Nanobody side chains against a plasmid stabilization protein

The target is a plasmid stabilization protein, or possibly one domain of it: MDIELTNFFKKKAQKLIKKDPSLNSALKKQINLFRSNPFYPSLHLHKLQGKRSEQYAIKIKSDLRALSIKSMDKKDTYIFFDLVTHDEY

The starting binder is a nanobody: EVQLVESGGRLVRTGGSLRLSCAASGSVSSIRNMGWFRQAPGKEREVVALIYVKGGSTWHADFVKGRFTISRDNAKNTVYLQMNSLKPEDTAVYYCAALNRRTFQWYWGQGTQVTVSS

Backbone model:
């Protein structure tokens, strides 16, 4: 699987890592697992509800999820556009 | 709940320009980001551009970079897509979408047809 990160995703990741440096390794690990096999159980991959859009969430840590949209113009590519914490609910 | 109404789609010539609008109403405070998607006949719906309500950060798909620009008028809860240098390949129904920040459900508009002639 290929991954594209939006500028917003990158900036949010940097901000979160500044507050909790352990997130750097957790994020790298989960992204690398996704590249290898998005169905690894620790990813908790699930499809977000939407009409015809292929949108997904994976677990980074117990309270942190990464959101993505499957690209239709780039083969096997996911666009990671946000990081959301439970507290943002 | 959020309602999205797109407008501005029409027939334009290759190389022309067009501006789409999407007005959001209802529980607009629940919107985390908005975007434009498109669906051509016989193809799947694809993301074109995203904008984040807080901070106004934007993202554009590579196939539209330099030609399309997403923007937002916070006072009107309206998102725009400025479309320049239009090509026949841009012909599609364009959908406005909004992500609910609590449920992660996307709300969709009805779509507006853009047709680019040779």

The site centres on target strands carrying the hydrophobic I69, I79, F81 and V84. The target also offers F8, a patch formed by L48, L67 and Y89, and the acidic D82 and E88. The nanobody meets this surface with its three CDR loops and part of its framework.

All structures and outcomes here are computed, with a model's rating of the interface standing in for any measurement of binding. Numbering runs sequentially along each chain and follows no antibody scheme. Each mutant is built on the best design so far, the incumbent, and compared with it.

1. F104->Q changes a CDR3 phenylalanine that rests against target L48, V84 and Y89. The swap is predicted to be severely damaging, and the model cannot place the mutant reliably. A polar amide is probably a poor partner for this greasy patch. The starting design remains the incumbent.

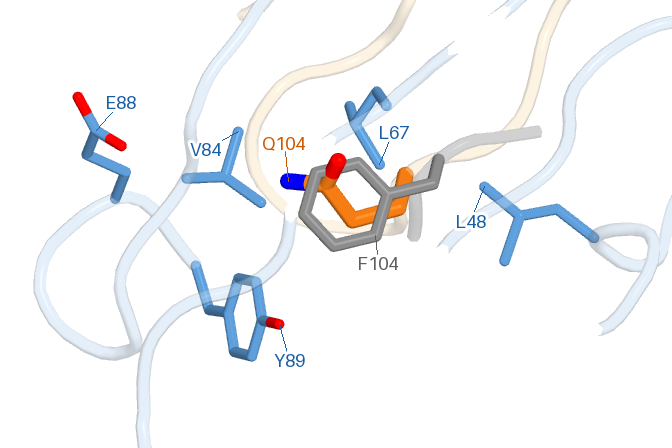
F104->Q near target L48, V84 and Y89, with the old side chain gray, the new one orange and target residues blue. Dashes in these pictures mark polar contacts in a single prediction; the text goes by what most predictions agree on, which may be fewer bonds.

2. Y52->F removes the hydroxyl from a CDR2 tyrosine that contacts target F8 and F81 and hydrogen-bonds to the F81 backbone. The mutant comes out far behind in the prediction, with no trustworthy pose. Since the ring survives, the loss points to a role for the hydroxyl, perhaps partly through that bond.

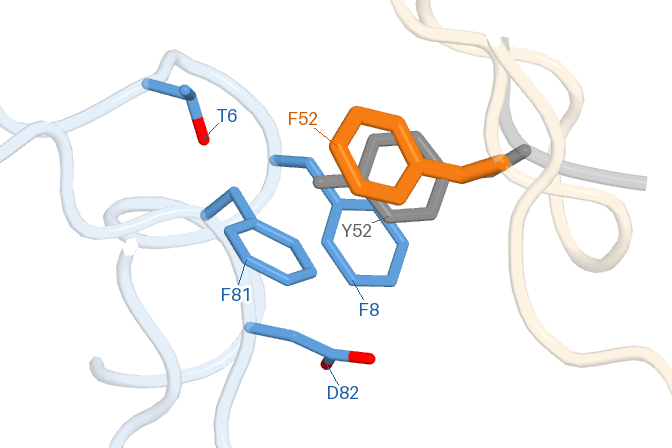
Y52->F beside target F8, F81 and D82.

3. W106->H shrinks a CDR3 tryptophan that lies against target Q55 and F81 and hydrogen-bonds to Q55. By the score it is far inferior, and its placement is uncertain. Histidine can also form hydrogen bonds, but its smaller, more polar ring likely cannot cover the same surface.

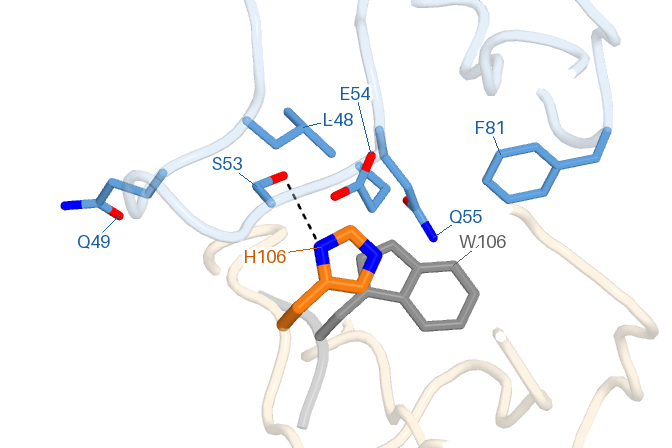
W106->H among target L48, Q55 and F81.

4. R32->N and L50->V come together. In CDR1, R32 forms salt bridges with target D82 and E88, touches V84 and sits near the like-charged K12. In CDR2, L50 meets target I69 and F81. The pair is predicted to be very damaging and yields no dependable complex. Lost charge pairing or a shorter hydrophobic reach could be responsible, and this mutant cannot separate them.

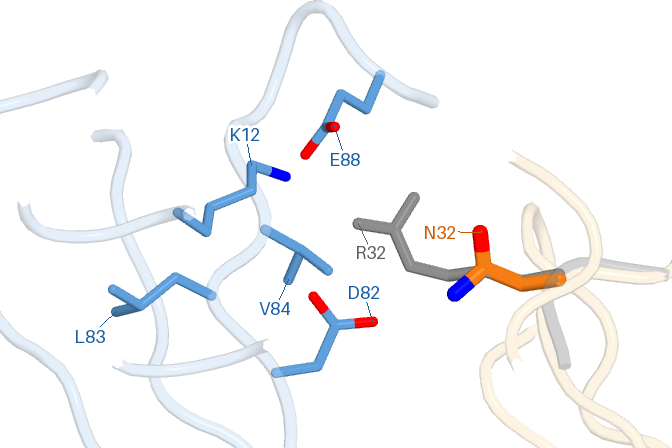
R32->N near target K12, D82 and E88, with the mutant laid onto the earlier design's pose.

5. R32->Y and F104->L replace the arginine paired with target D82 and E88 and the ring lying on target L48, V84 and Y89. The mutant falls far behind in the prediction. With two swaps and no reliable geometry, this result alone cannot assign the blame.

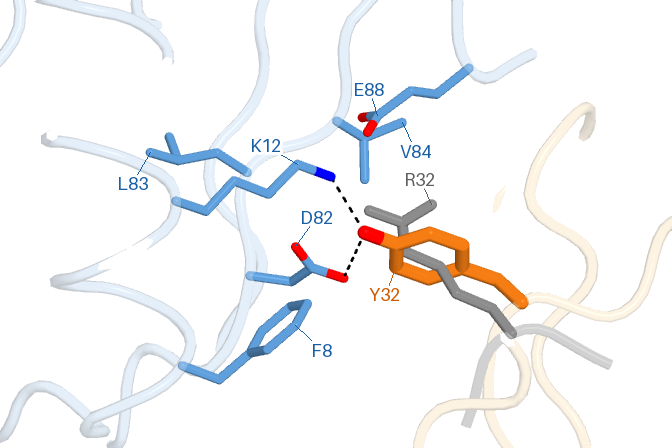
R32->Y near target K12, D82, V84 and E88.

6. N33->S shortens a CDR1 residue that only grazes target F81 and D82. The swap is predicted to be tolerated, with about the same score, and is not kept. S33 holds no lasting contact, and binder R32 loses its packing against target D82. The asparagine apparently contributes little here.

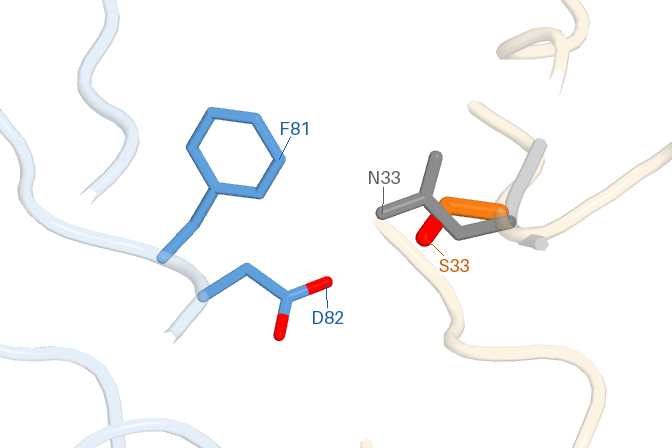
N33->S beside target F81 and D82.

7. R32->Y now appears alone, replacing the partner of target D82 and E88. It is greatly inferior by the score, and the model finds no convincing arrangement. This swap is therefore enough to account for mutant 5. A neutral ring presumably cannot replace a positive charge facing these acids.

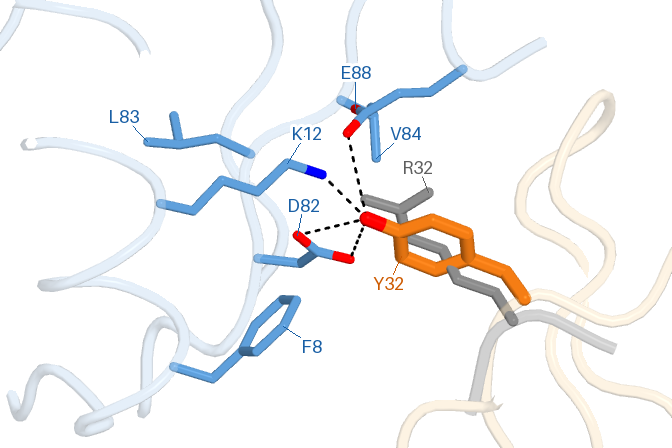
R32->Y alone, with target F8, D82 and E88 nearby.

8. L50->W enlarges the CDR2 leucine that sits on target I69 and F81. The mutant comes out behind in the prediction, without a credible pose. The indole may be too bulky for this central position.

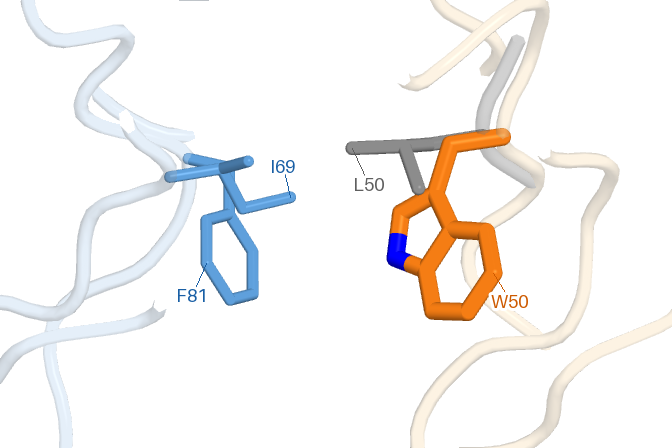
L50->W near target I69 and F81, with the mutant laid onto the earlier design's pose.

9. F104->L, on its own, trades the ring touching target L48, V84 and Y89 for a branched aliphatic chain. The swap is predicted to be advantageous, and this mutant becomes the incumbent. L104 settles against target L67 and Y89. The patch seems to suit a side chain that is still hydrophobic but more compact.

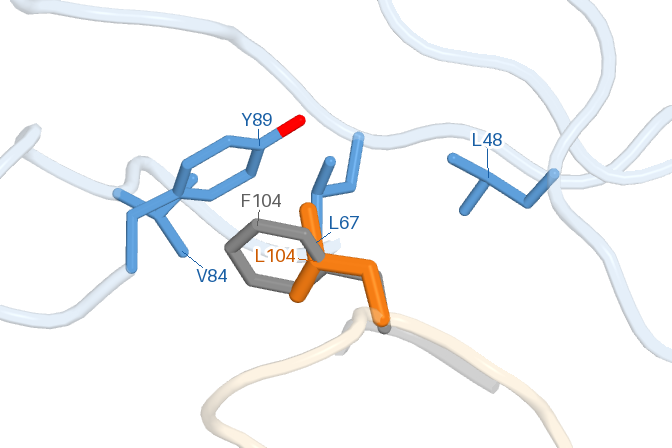
F104->L among target L48, L67, V84 and Y89.

10. L104->W and Q105->N alter neighbours in CDR3. The leucine contacts target L67 and Y89, while the glutamine just brushes target Q49 and G50. The score puts this mutant far below the incumbent, and its pose is unresolved. Crowding at binder position 104 would fit the preference for leucine over phenylalanine, though Q105->N may share the blame.

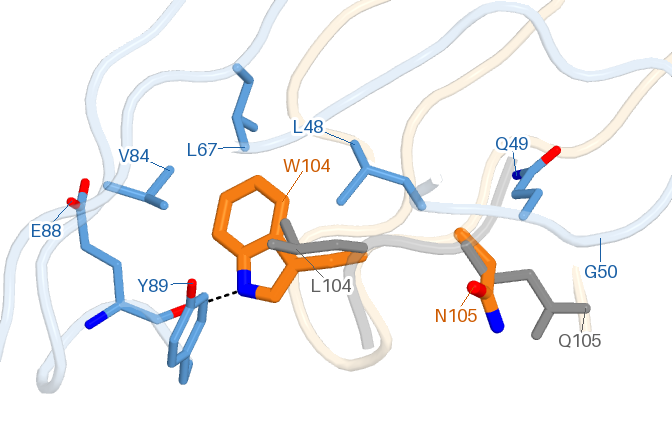
L104->W and Q105->N near target Q49, G50, L67 and Y89.

11. Y52->F returns, now in the L104 background, where the tyrosine contacts only target F8. It is predicted to be damaging. F52 touches target F8, F81 and D82, so the contacts do not explain the loss. Tyrosine is preferred even where its backbone hydrogen bond is not seen.

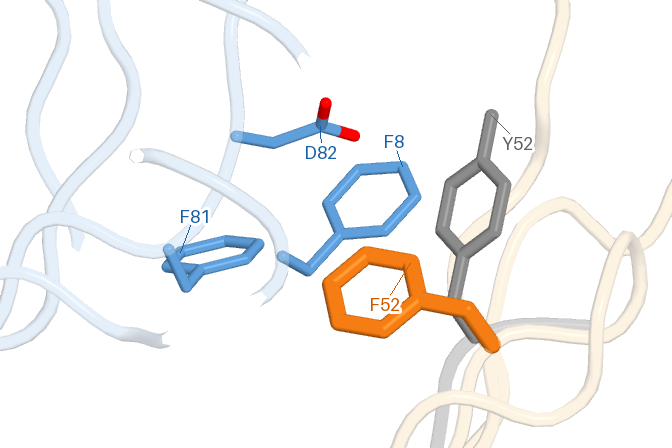
Y52->F with target F8, F81 and D82.

12. W59->Y changes a CDR2 tryptophan that spans target E4, T6 and I79 and hydrogen-bonds to E4. The mutant is inferior by the score. Y59 keeps target T6 and I79 but loses E4, and binder F37 parts from target S53. The indole probably combines coverage and hydrogen-bond geometry in a way tyrosine cannot.

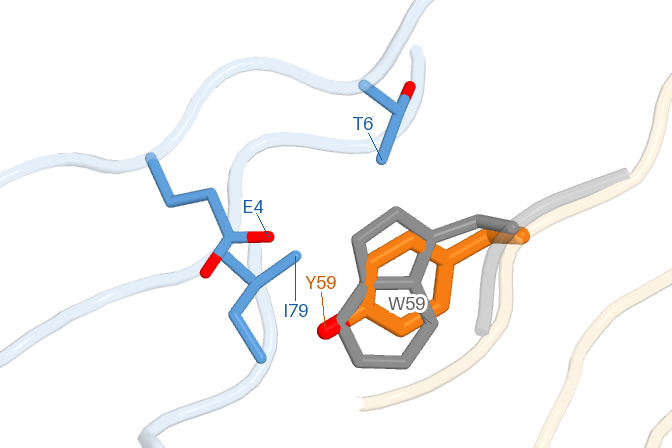
W59->Y beside target E4, T6 and I79.

13. V28->T in CDR1 and K54->G in CDR2 change residues with no persistent target contact. The mutant comes out ahead in the prediction, and both swaps join the incumbent. Neither new residue engages the target, but contacts shift elsewhere. Binder R101 gains a salt bridge to target E88 while nearing K12, and binder L104 reaches target L48. Binder R32 moves away from target K12 and gives up its D82 salt bridge and a hydrogen bond to the L83 backbone. An indirect effect on loop shape is plausible, though neither swap can be credited alone.

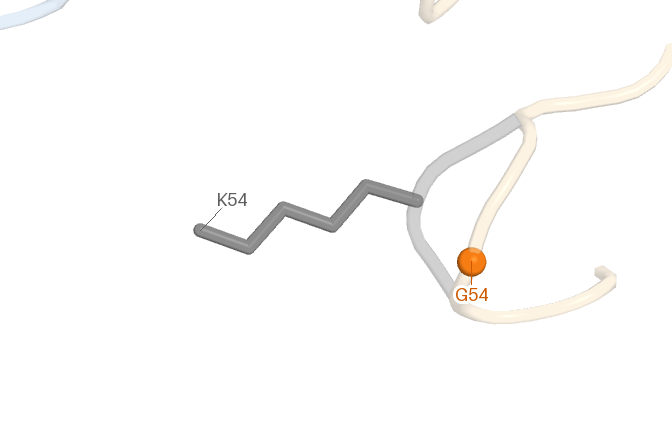
K54->G, with no target residue close enough to be drawn.

14. R101->F and R102->W make two CDR3 arginines aromatic. R101 pairs with target D82 and E88 and hydrogen-bonds to the L83 backbone, close to K12; R102 leans on target Y89. The prediction places the mutant behind. F101 contacts only target V84, and W102 finds no stable partner. Lost charge pairing is a likely cause, but the lost Y89 contact may also matter.

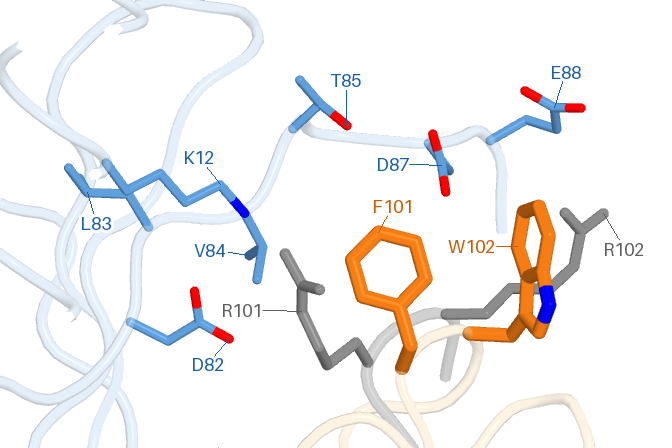
R101->F and R102->W near target D82, L83, V84 and E88.

15. N33->W enlarges the CDR1 asparagine, which in this incumbent touches target F81 and hydrogen-bonds to D82. The mutant is superior by the score and takes over as incumbent. W33 retains a hydrogen bond to target D82 while covering F8, F81 and D82, and binder W106 gains contact with target I69. The indole seems to add aromatic packing without sacrificing the polar link.

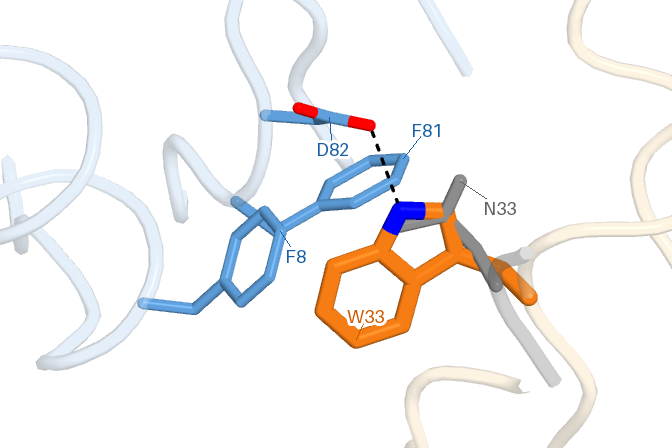
N33->W among target F8, F81 and D82.

16. S57->D puts a negative charge in place of a CDR2 serine that touches target F8. The mutant comes out about level in the prediction, so the serine stays. D57 keeps the F8 contact and adds a salt bridge to target K11. The cost of stripping water from the charges may offset their pairing.

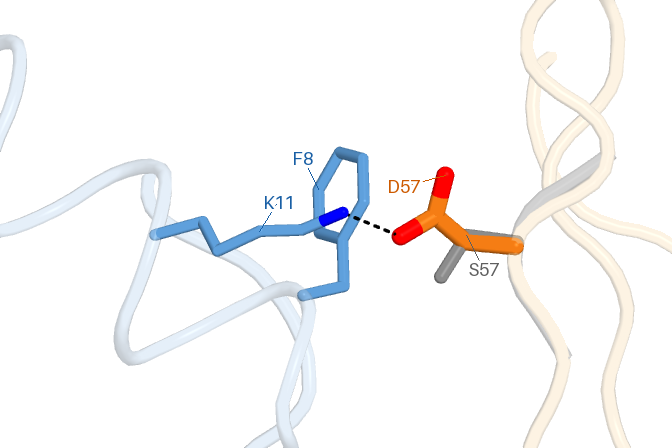
S57->D beside target F8 and K11.

The best design overall is mutant 15, which carries V28->T, N33->W, K54->G and F104->L. It is far superior to the start by the score, and its interface is modelled with confidence.

Its sequence is: EVQLVESGGRLVRTGGSLRLSCAASGSTSSIRWMGWFRQAPGKEREVVALIYVGGGSTWHADFVKGRFTISRDNAKNTVYLQMNSLKPEDTAVYYCAALNRRTLQWYWGQGTQVTVSS

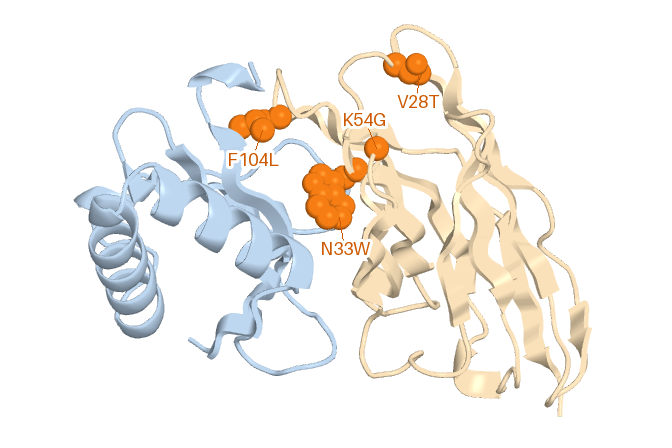
The whole final complex, with the target pale blue, the binder pale orange and the side chains that differ from the start as orange spheres.

Against this target, the predictions favor hydrophobic cover around target F8, I69 and F81, supplied by binder W33, L50, Y52 and W106. Aromatics that can also hydrogen-bond do well: tryptophan at binder positions 33, 59 and 106, and tyrosine at 52. Leucine is the best of the residues tried at 50 and 104. Framework residues such as F37, V47 and W108 extend the modelled interface, though no swap tests them.

The predictions also favor an arginine facing target D82 and E88, a role held by binder R32 at the start and R101 in the best design. Binder T28 and G54 are favored as a pair, apparently indirectly. The changes to avoid in the binder are neutralizing that arginine, shrinking the tryptophans at 59 or 106, removing the hydroxyl at 52, making 104 polar, and placing tryptophan at 50 or, less certainly, at 104.